# An antibody Fv at the surface of an AraC family regulator

The target is an AraC family transcriptional regulator from Enterobacteriaceae, possibly a single domain of it: SPEAIKNSLAVAFLTKIIYQWICLMHAVGKKDPQRRQIEKLIATLHASLQQRWSVADMAATIPCSEAWLRRLFLRYTGKTPKEYYLNARLDLALSLLKQ

The starting binder is an antibody Fv: VH: EVQLVESGGGLVQPGGSLRLSCAASGFTIDDYDIHWVRQAPGKGLEWVGWIDPESGEADYADSVKGRFTISADTSKNTAYLQMNSLRAEDTAVYYCARDKGYIDYWGQGTLVTVSS VL: DIQMTQSPSSLSASVGDRVTITCRASQDDSYWRAWYQQKPGKAPKLLIYSADNRASGVPSRFSGSGSGTDFTLTISSLQPEDFATYYCQQEDEYTFTFGQGTKVEIK

In silico complex, binder last:
């Protein structure tokens, strides 16, 4: 009947929308996993700036090569890992001097 | 202003060699990775390789590995692509591009034609 | 080997049309994505990096999106200067790959 056909189309349409929404929510976490890796490393660096960090130590945390780490840092911060880390330590030192 | 100018393209016979230059101005190549990307006539883009000019570390696509060498001279602010054992399928416009996390600028390209 | 399939390979559209170009990777271990525009006789130009960030000077009618293995470039209202070939690009630690390209032609 026309009514049964219309109801079936509505259910199919809603099912498609719900499925698409579930897939989108799952994919949000995968949209930029490289950014997430770098943001996690940066958070770790800021939590332990008094500890000495080499570029090799940073790369090992992900893990990845130092060349790839450099590319990721340039991509997401505009700075090399060494530049980023030294600037972060300088900022901390300046902050402590104002106390 | 940022510029990348490729040069050295031309006609070469199969088995021959050619060296391309990528002269940079408006920035220091030490701070960037430099890529070479080629495009055969009427075809799409094909990555050839890259170099970190500061360290000299480079890598290549499988299609050119062992035949092509990428180098850089930071004192001249220039990257190079040495192409040896050239084949007809190497015929393409060759672009250089700078990369500081992503490619943000391309040169105009230089044409290499490999033909008898 | 990672394969990327860009679709469609060509399309005809009118000024003002909404155009969507899709890039699909063979693996769902998601990677950094970029989109480039190339006009005949010219070098490619960056449009979108990190999947959805517009490069400097790129009009807001261009947008990128993506999930899993599927990434899209959308032009919300096609302009005369947008007739060009578009390439997607994928990169991870081990691969640097361009899609085959999509030629957008005037109808």
């Amino acid at each position: 009947s026309p009514e049964a056909i219309k109801n079936s189309l509505a259910v199919a349409f809603l099912t498609k929308i719900i499925y698409q929404w579930i897939c989108l929510m799952h994919a949000v976490g995968k949209k930029d996993p490289q950014r997430r890796q770098i943001e996690k490393l940066i958070a770790t660096l800021h939590a332990s700036l008094q500890q000495r960090w080499s570029v090799a130590d940073m790369a090992a945390t992900i893990p990845c090569s130092e060349a790839w780490l450099r590319r990721l840092f340039l991509r997401y911060t505009g700075k090399t890992p060494k530049e980023y880390y030294l600037n972060a330590r300088l900022d901390l030192a300046l902050s402590l001097l104002k106390q | 202003e940022v510029q990348l100018v490729e040069s050295g393209g031309g006609l070469v016979q199969p088995g021959g060699s050619l060296r391309l230059s990528c002269a940079a101005s408006g920035f220091t190549i030490d701070d960037y990775d430099i890529h070479w990307v080629r495009q055969a006539p009427g075809k799409g883009l094909e990555w050839v390789g890259w170099i970190d000019p500061e360290s000299g570390e480079a890598d290549y696509a499988d299609s050119v590995k062992g035949r092509f060498t990428i180098s850089a001279d930071t004192s001249k602010n220039t990257a190079y692509l040495q192409m040896n054992s050239l084949r007809a399928e190497d015929t393409a416009v060759y672009y250089c591009a700078r990369d500081k996390g992503y490619i943000d600028y391309w040169g105009q390209g230089t044409l290499v034609t490999v033909s008898s | 080997d990672i394969q990327m399939t860009q679709s469609p390979s060509s399309l005809s559209a009118s000024v003002g049309d909404r155009v969507t170009i899709t890039c699909r990777a063979s693996q769902d271990d998601s990677y950094w994505r970029a989109w480039y525009q190339q006009k005949p006789g010219k070098a490619p130009k960056l449009l979108i990096y990190s999947a959805d960030n517009r490069a400097s000077g790129v009009p807001s009618r261009f947008s990128g999106s993506g999930s899993g293995t599927d990434f899209t470039l959308t032009i919300s209202s096609l302009q005369p200067e947008d007739f060009a070939t578009y390439y997607c690009q994928q990169e991870d630690e081990y691969t640097f790959t361009f899609g085959q390209g999509t030629k957008v032609e005037i109808k």

Numbering is sequential along each chain, and binder residues are labelled heavy or light. All structures and binding changes are predicted, not measured.

The site is mostly helical and rich in arginine. Initially, heavy D33 forms salt bridges with target R70 and R71, heavy D99 with target R71, and light E91 with target R71 and R75. The binder also meets target K31, P33, Q34, C64, S65, W68 and L74. Each round mutates the baseline, meaning the best design so far.

## The arginine patch and its margins

Round 1 introduces heavy D33S, heavy D99T and light Y31G; relative to the baseline, predicted binding deteriorates. The variant has no reliable placement on the target and is dropped. Serine and threonine cannot replace the aspartates' salt bridges to target R70 and R71, a plausible cause, although light Y31, which grazes target Q34, changes too.

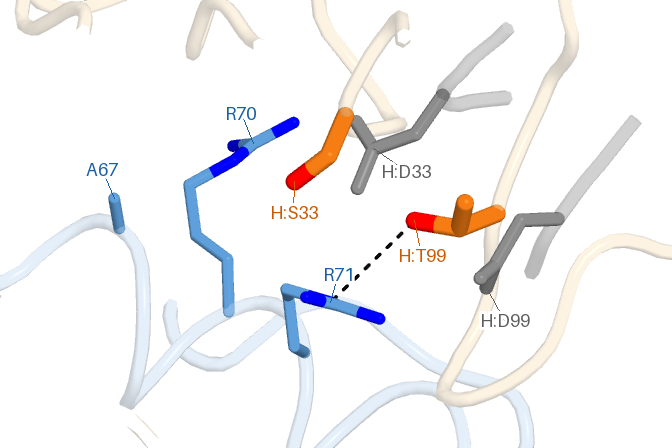
Heavy D33S and D99T beside target A67, R70 and R71, with old side chains gray, new ones orange and target residues blue. Here and below, any dashes link polar atoms that lie close in one sampled model; some don't hold up in repeat predictions, and the text doesn't count them.

If light N53T, E91D and D92S are engineered in, as in round 2, the target is expected to find the binder an essentially unchanged partner. The shorter light D91 still pairs with target R71 and R75. The binder shifts, gaining backbone hydrogen bonds from heavy D30 and D31 to target R70 but losing salt bridges from heavy D33 to target R71 and light D52 to target K31. These changes may cancel, and the baseline stays.

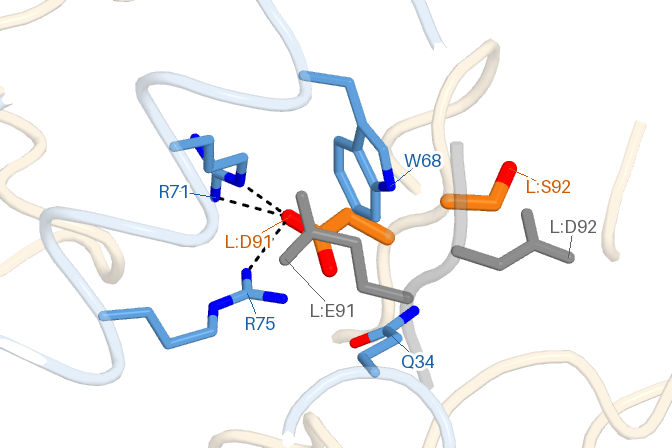
Light E91D and D92S with target Q34, W68, R71 and R75.

Versus the baseline, round 3's variant, light Y31F with E93L, is predicted to be the weaker binder and is set aside. Light E93 hydrogen-bonds to target S65 and rests against target C64 and W68. A leucine side chain cannot make those hydrogen bonds, which may matter, but no dependable structure shows what replaces them.

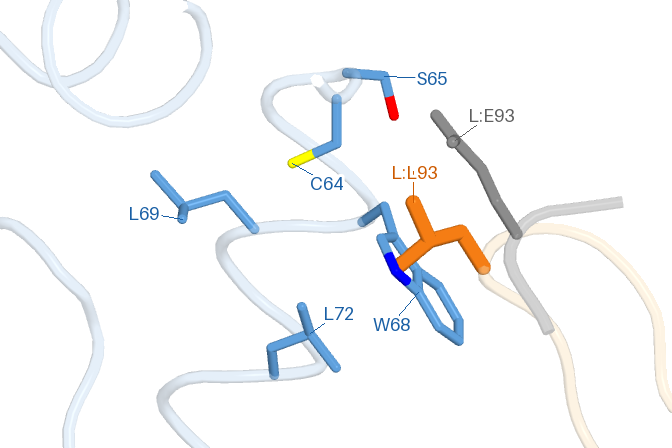
Light E93L overlaid on the earlier pose, near target C64, S65 and W68.

In round 4, heavy E57Y, heavy G101F and light W32M together are likely detrimental to predicted binding, and none is kept. In the baseline, the heavy G101 backbone hydrogen-bonds to target R75, while light W32 lies against the same arginine. Phenylalanine may crowd this spot and methionine lacks a flat aromatic face, though the variant's geometry is uncertain.

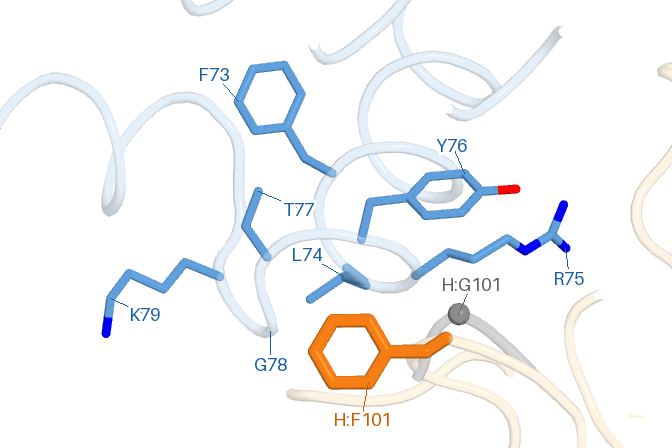
Heavy G101F overlaid on the earlier pose, near target L74, R75 and Y76.

Round 5 sets heavy D30A and Y32Q against the baseline, and computed binding comes out worse, so both are discarded. Heavy D30 has no persistent target contact, and heavy Y32 only brushes target R70. These sparse contacts do not explain why the variant lacks a well-defined binding mode.

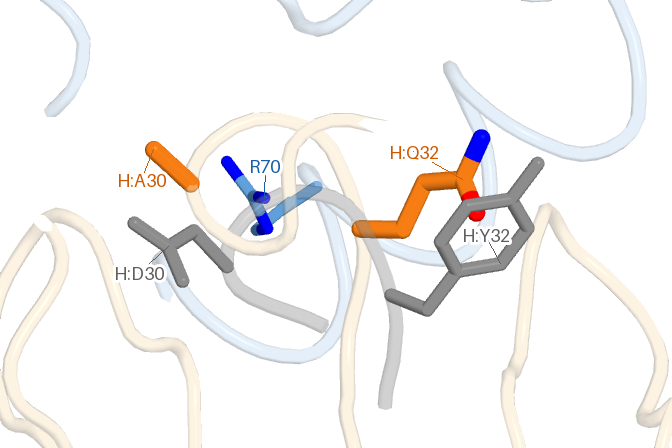
Heavy Y32Q and D30A near target R70.

Round 6 models light D52E and E93P, which appear to impair binding and are not retained. No trustworthy pose emerges. Glutamate preserves the charge that pairs light D52 with target K31 but alters its reach. Proline removes the side chain that bonds to target S65 and restricts the loop backbone, so either mutation could be responsible.

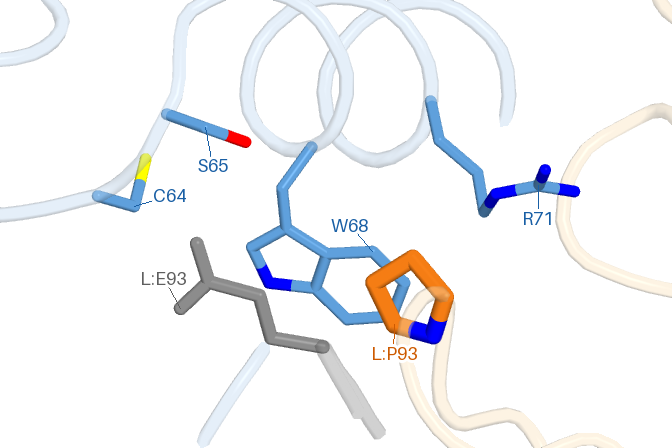
Light E93P overlaid on the earlier pose, near target C64, S65 and W68.

With heavy D33G, heavy G101E and light D92Y in round 7, predicted binding deteriorates and the baseline stands. The variant cannot be placed with confidence. A new acid near target R75 apparently does not offset the other changes, which remove the heavy D33 salt bridges and add bulk near target Q34 and W68.

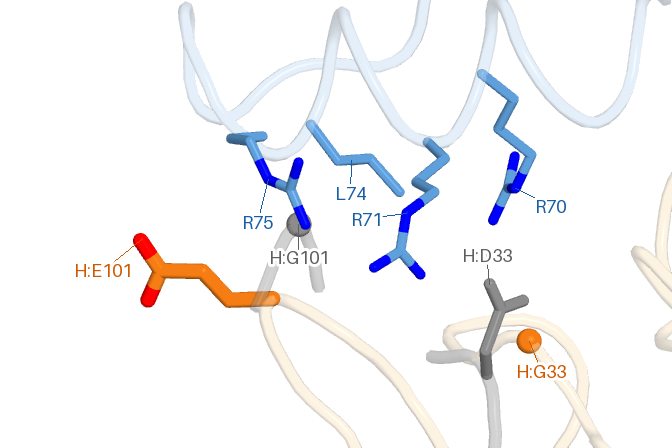
Heavy G101E and D33G with target R70, R71, L74 and R75.

Given heavy G101L, light D28E and light E93S in round 8, the target is expected to find the binder a looser partner. The pose is unresolved and the mutations are dropped. Serine may be too short to reach target S65. Leucine, like phenylalanine and glutamate, may also fit poorly where the glycine backbone approaches target R75.

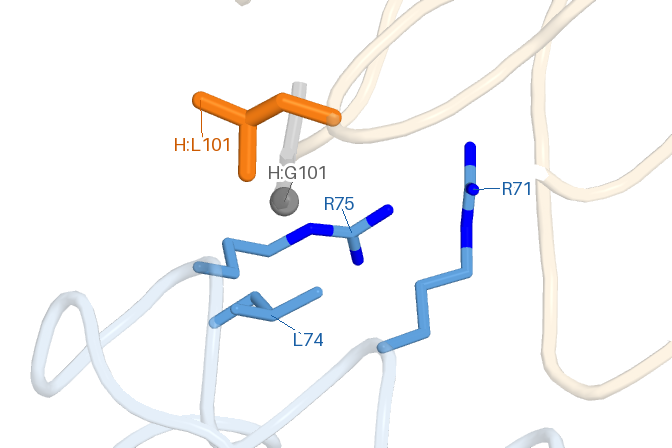
Heavy G101L with target R71, L74 and R75.

## The light chain at target R71 and R75

Versus the baseline, round 9's variant, light W32Y with E91D, is predicted to be the stronger binder and becomes the new baseline. Tyrosine keeps an aromatic face against target R75, and aspartate keeps the salt bridges to target R71 and R75. Elsewhere, the gains and losses largely repeat round 2. Here, however, light D91 retains the backbone hydrogen bond to target Q34, and light Y31 settles against target P33. Since E91D brings no net gain in round 2, W32Y or the pairing may be responsible, but neither is isolated.

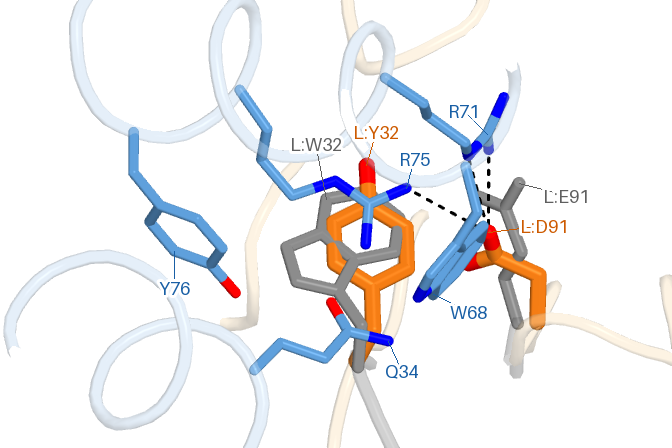
Light E91D and W32Y with target Q34, W68, R71 and R75.

## The helix face around target A67

In round 10, heavy D33W, heavy E54R and light S50T are likely to benefit predicted binding greatly, and all are carried forward. Heavy D33, by now bridging only to target R70, gives way to a tryptophan that lies across target A67, W68 and R71 and hydrogen-bonds to the target A67 backbone. Its broad ring plausibly suits this surface, since arginines offer nonpolar stems as well as charge.

Heavy R54 gains contact with target R70 despite their like charges, while light T50 makes only glancing contacts. The tryptophan is the most obvious contributor, but the gain belongs to the set.

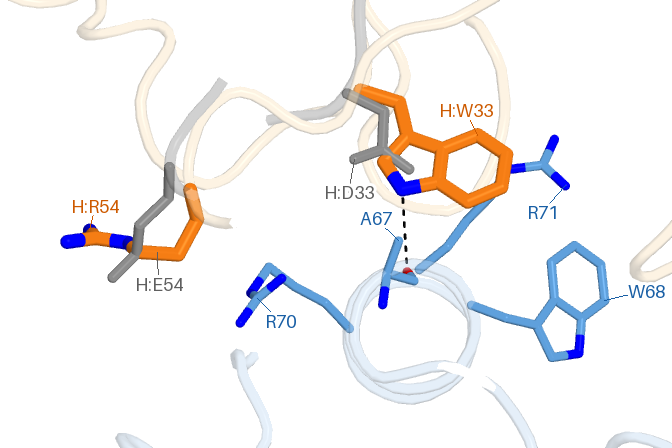
Heavy D33W and E54R with target A67, W68, R70 and R71.

Round 11 compares heavy E57K plus light S30T with the baseline, and computed binding is far worse. The binder adopts a different pose: heavy position 57 leaves target A67 and merely skims target L74 and G78, while light position 30 loses target Q34. Reversing a charge near so many arginines may cause the displacement. Neither mutation is kept.

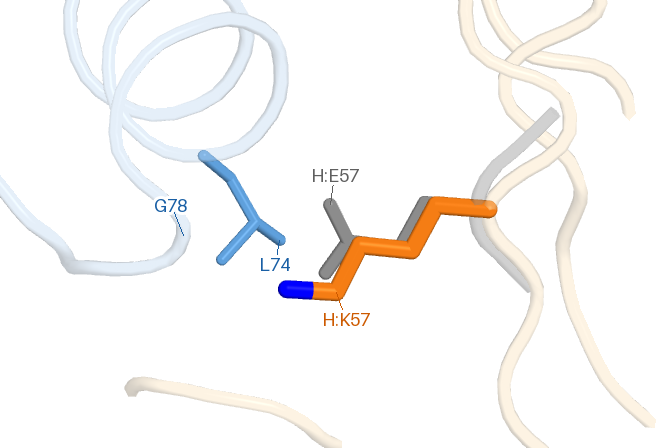
Heavy E57K near target L74 and G78, with the earlier binder overlaid on the variant's pose.

## The CDR3 loops and their neighbours

Round 12 models heavy G56D, heavy K100A and light Y94K, which appear to enhance binding and enter the baseline. Heavy 56 and light 94 have no persistent target contact before or after, and heavy 100 still only grazes target L74 and R75. Meanwhile, light Y32 trades its packing against target R75 for hydrogen bonds to target D32 and the target Q34 backbone. Removing a lysine near target R75 could ease repulsion, but the mutated residues' direct contacts do not explain the gain.

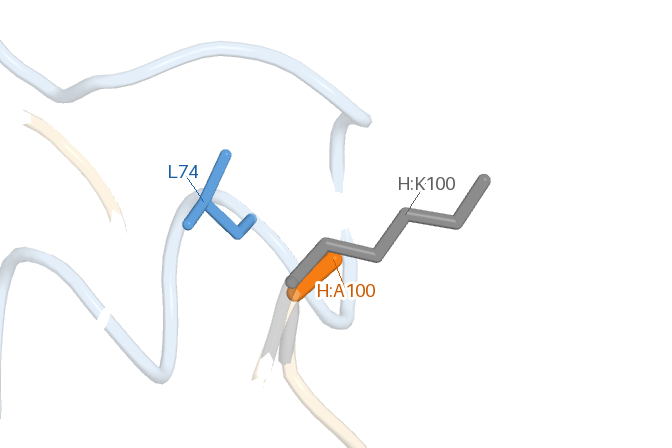
Heavy K100A beside target L74.

Round 13 introduces heavy D31S, heavy G101V and light D91S; predicted binding deteriorates sharply, and the baseline stays. No credible pose remains. Serine cannot sustain the light D91 salt bridges to target R71 and R75, valine adds branching where heavy G101 meets target R75, and the heavy D31 contact with target T80 is at risk. Any of these could contribute.

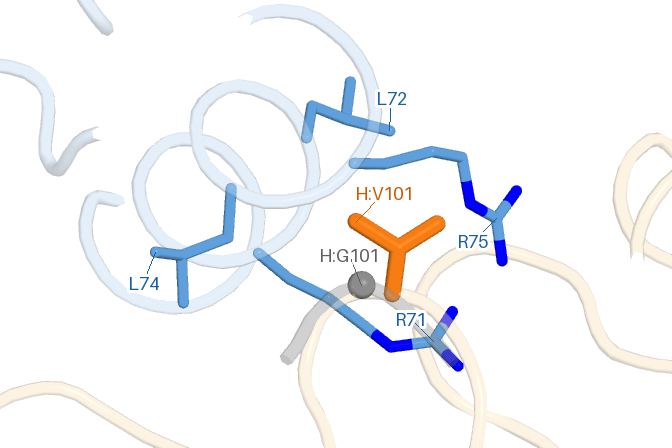
Heavy G101V overlaid on the earlier pose, near target R71, L74 and R75.

With light D29I and D92S engineered in for round 14, the target is expected to find much the same partner, so neither is adopted. Light 29 makes no lasting target contact, and light 92 only brushes target Q34 and W68 in either form. Both acids seem dispensable, although nearby contacts rearrange.

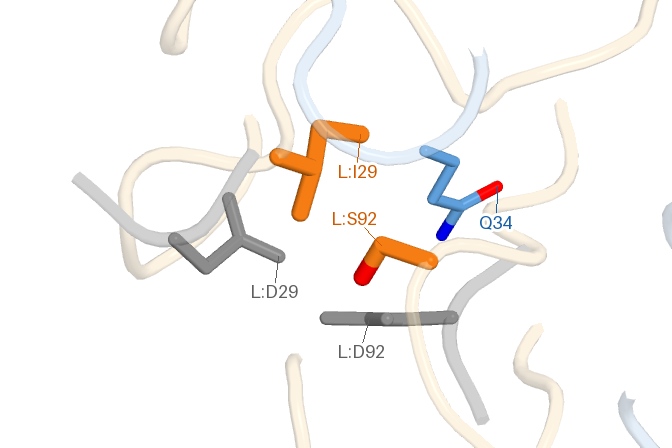
Light D92S and D29I with target Q34.

Versus the baseline, round 15's variant, light R33L with D92S, is predicted to bind about equally well and is not carried forward. Neither side chain at light 33 engages the target steadily, and light S92 just reaches target W68. A new contact between light F96 and target R71 brings no evident advantage.

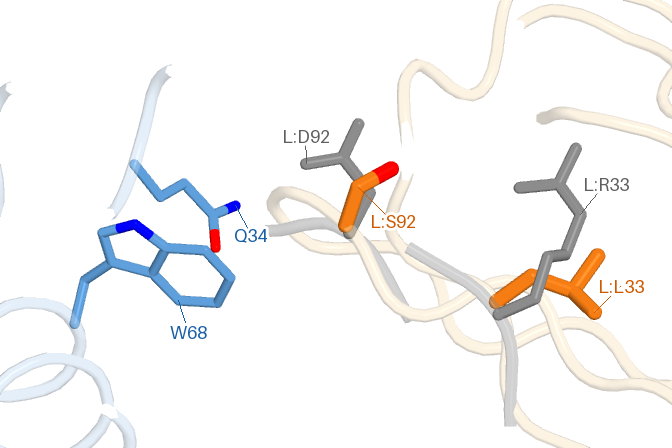
Light D92S and R33L with target Q34 and W68.

## The flanks at target A67 and D32

In round 16, heavy W33D and E57Q are likely to be severely detrimental to predicted binding, and both are discarded. The variant has no reliable placement. Aspartate cannot cover target A67, W68 and R71 as tryptophan does, which supports the reading of round 10. However, glutamine also neutralizes heavy E57, which hydrogen-bonds to target S65 and rests on target A67, so the loss may be shared.

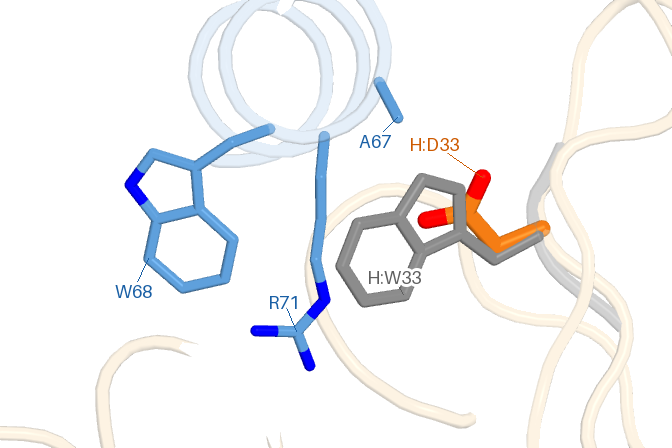
Heavy W33D overlaid on the earlier pose, near target A67, W68 and R71.

Round 17 tests heavy R54Y, light Y32V and light A51T against the baseline; computed binding is worse, and none is kept. Heavy Y54 maintains contact with target R70 without the like charge, and light 51 has no steady contact either way. Light V32 loses the tyrosine's hydrogen bonds and packing at target D32 and Q34, making its shorter, nonpolar side chain the likeliest cause.

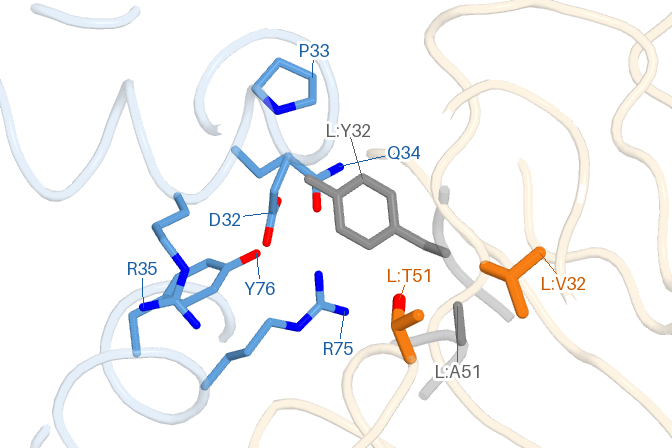
Light Y32V and A51T with target D32, Q34, R35 and R75.

## The whole interface

The best design is the round 12 variant: VH: EVQLVESGGGLVQPGGSLRLSCAASGFTIDDYWIHWVRQAPGKGLEWVGWIDPRSDEADYADSVKGRFTISADTSKNTAYLQMNSLRAEDTAVYYCARDAGYIDYWGQGTLVTVSS VL: DIQMTQSPSSLSASVGDRVTITCRASQDDSYYRAWYQQKPGKAPKLLIYTADNRASGVPSRFSGSGSGTDFTLTISSLQPEDFATYYCQQDDEKTFTFGQGTKVEIK

It carries heavy D33W, E54R, G56D and K100A with light W32Y, S50T, E91D and Y94K. It is predicted to bind far better than the start, with a confidently modelled interface.

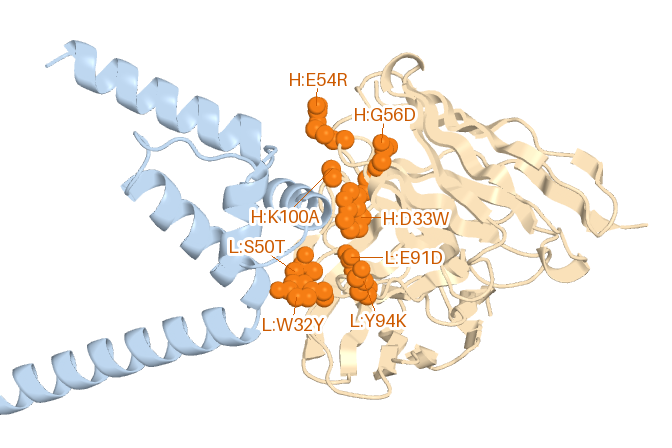
The final complex, with the target pale blue, the binder pale orange and side chains that differ from the start as orange spheres.

The predictions favor acids aimed at the target's arginines, flanked by aromatic residues that can also hydrogen-bond. Light D91 pairs with target R71 and R75, heavy D99 with target R71, and heavy D52 with target R70. On one flank, tryptophan at heavy 33 covers target A67, W68 and R71, while glutamates at heavy 57 and light 93 meet target S65 and W68, respectively. On the other, tyrosine at light 32 bonds to target D32 and Q34. Glycine is favored at heavy 101, where the backbone meets target R75.

The predictions disfavor enlarging heavy 101, removing the central acids or light E93, placing a positive charge at heavy 57, and replacing either flanking aromatic with a small side chain. Light 29, 33 and 92 appear more tolerant. Because every round combines mutations, these preferences for individual positions remain inferences.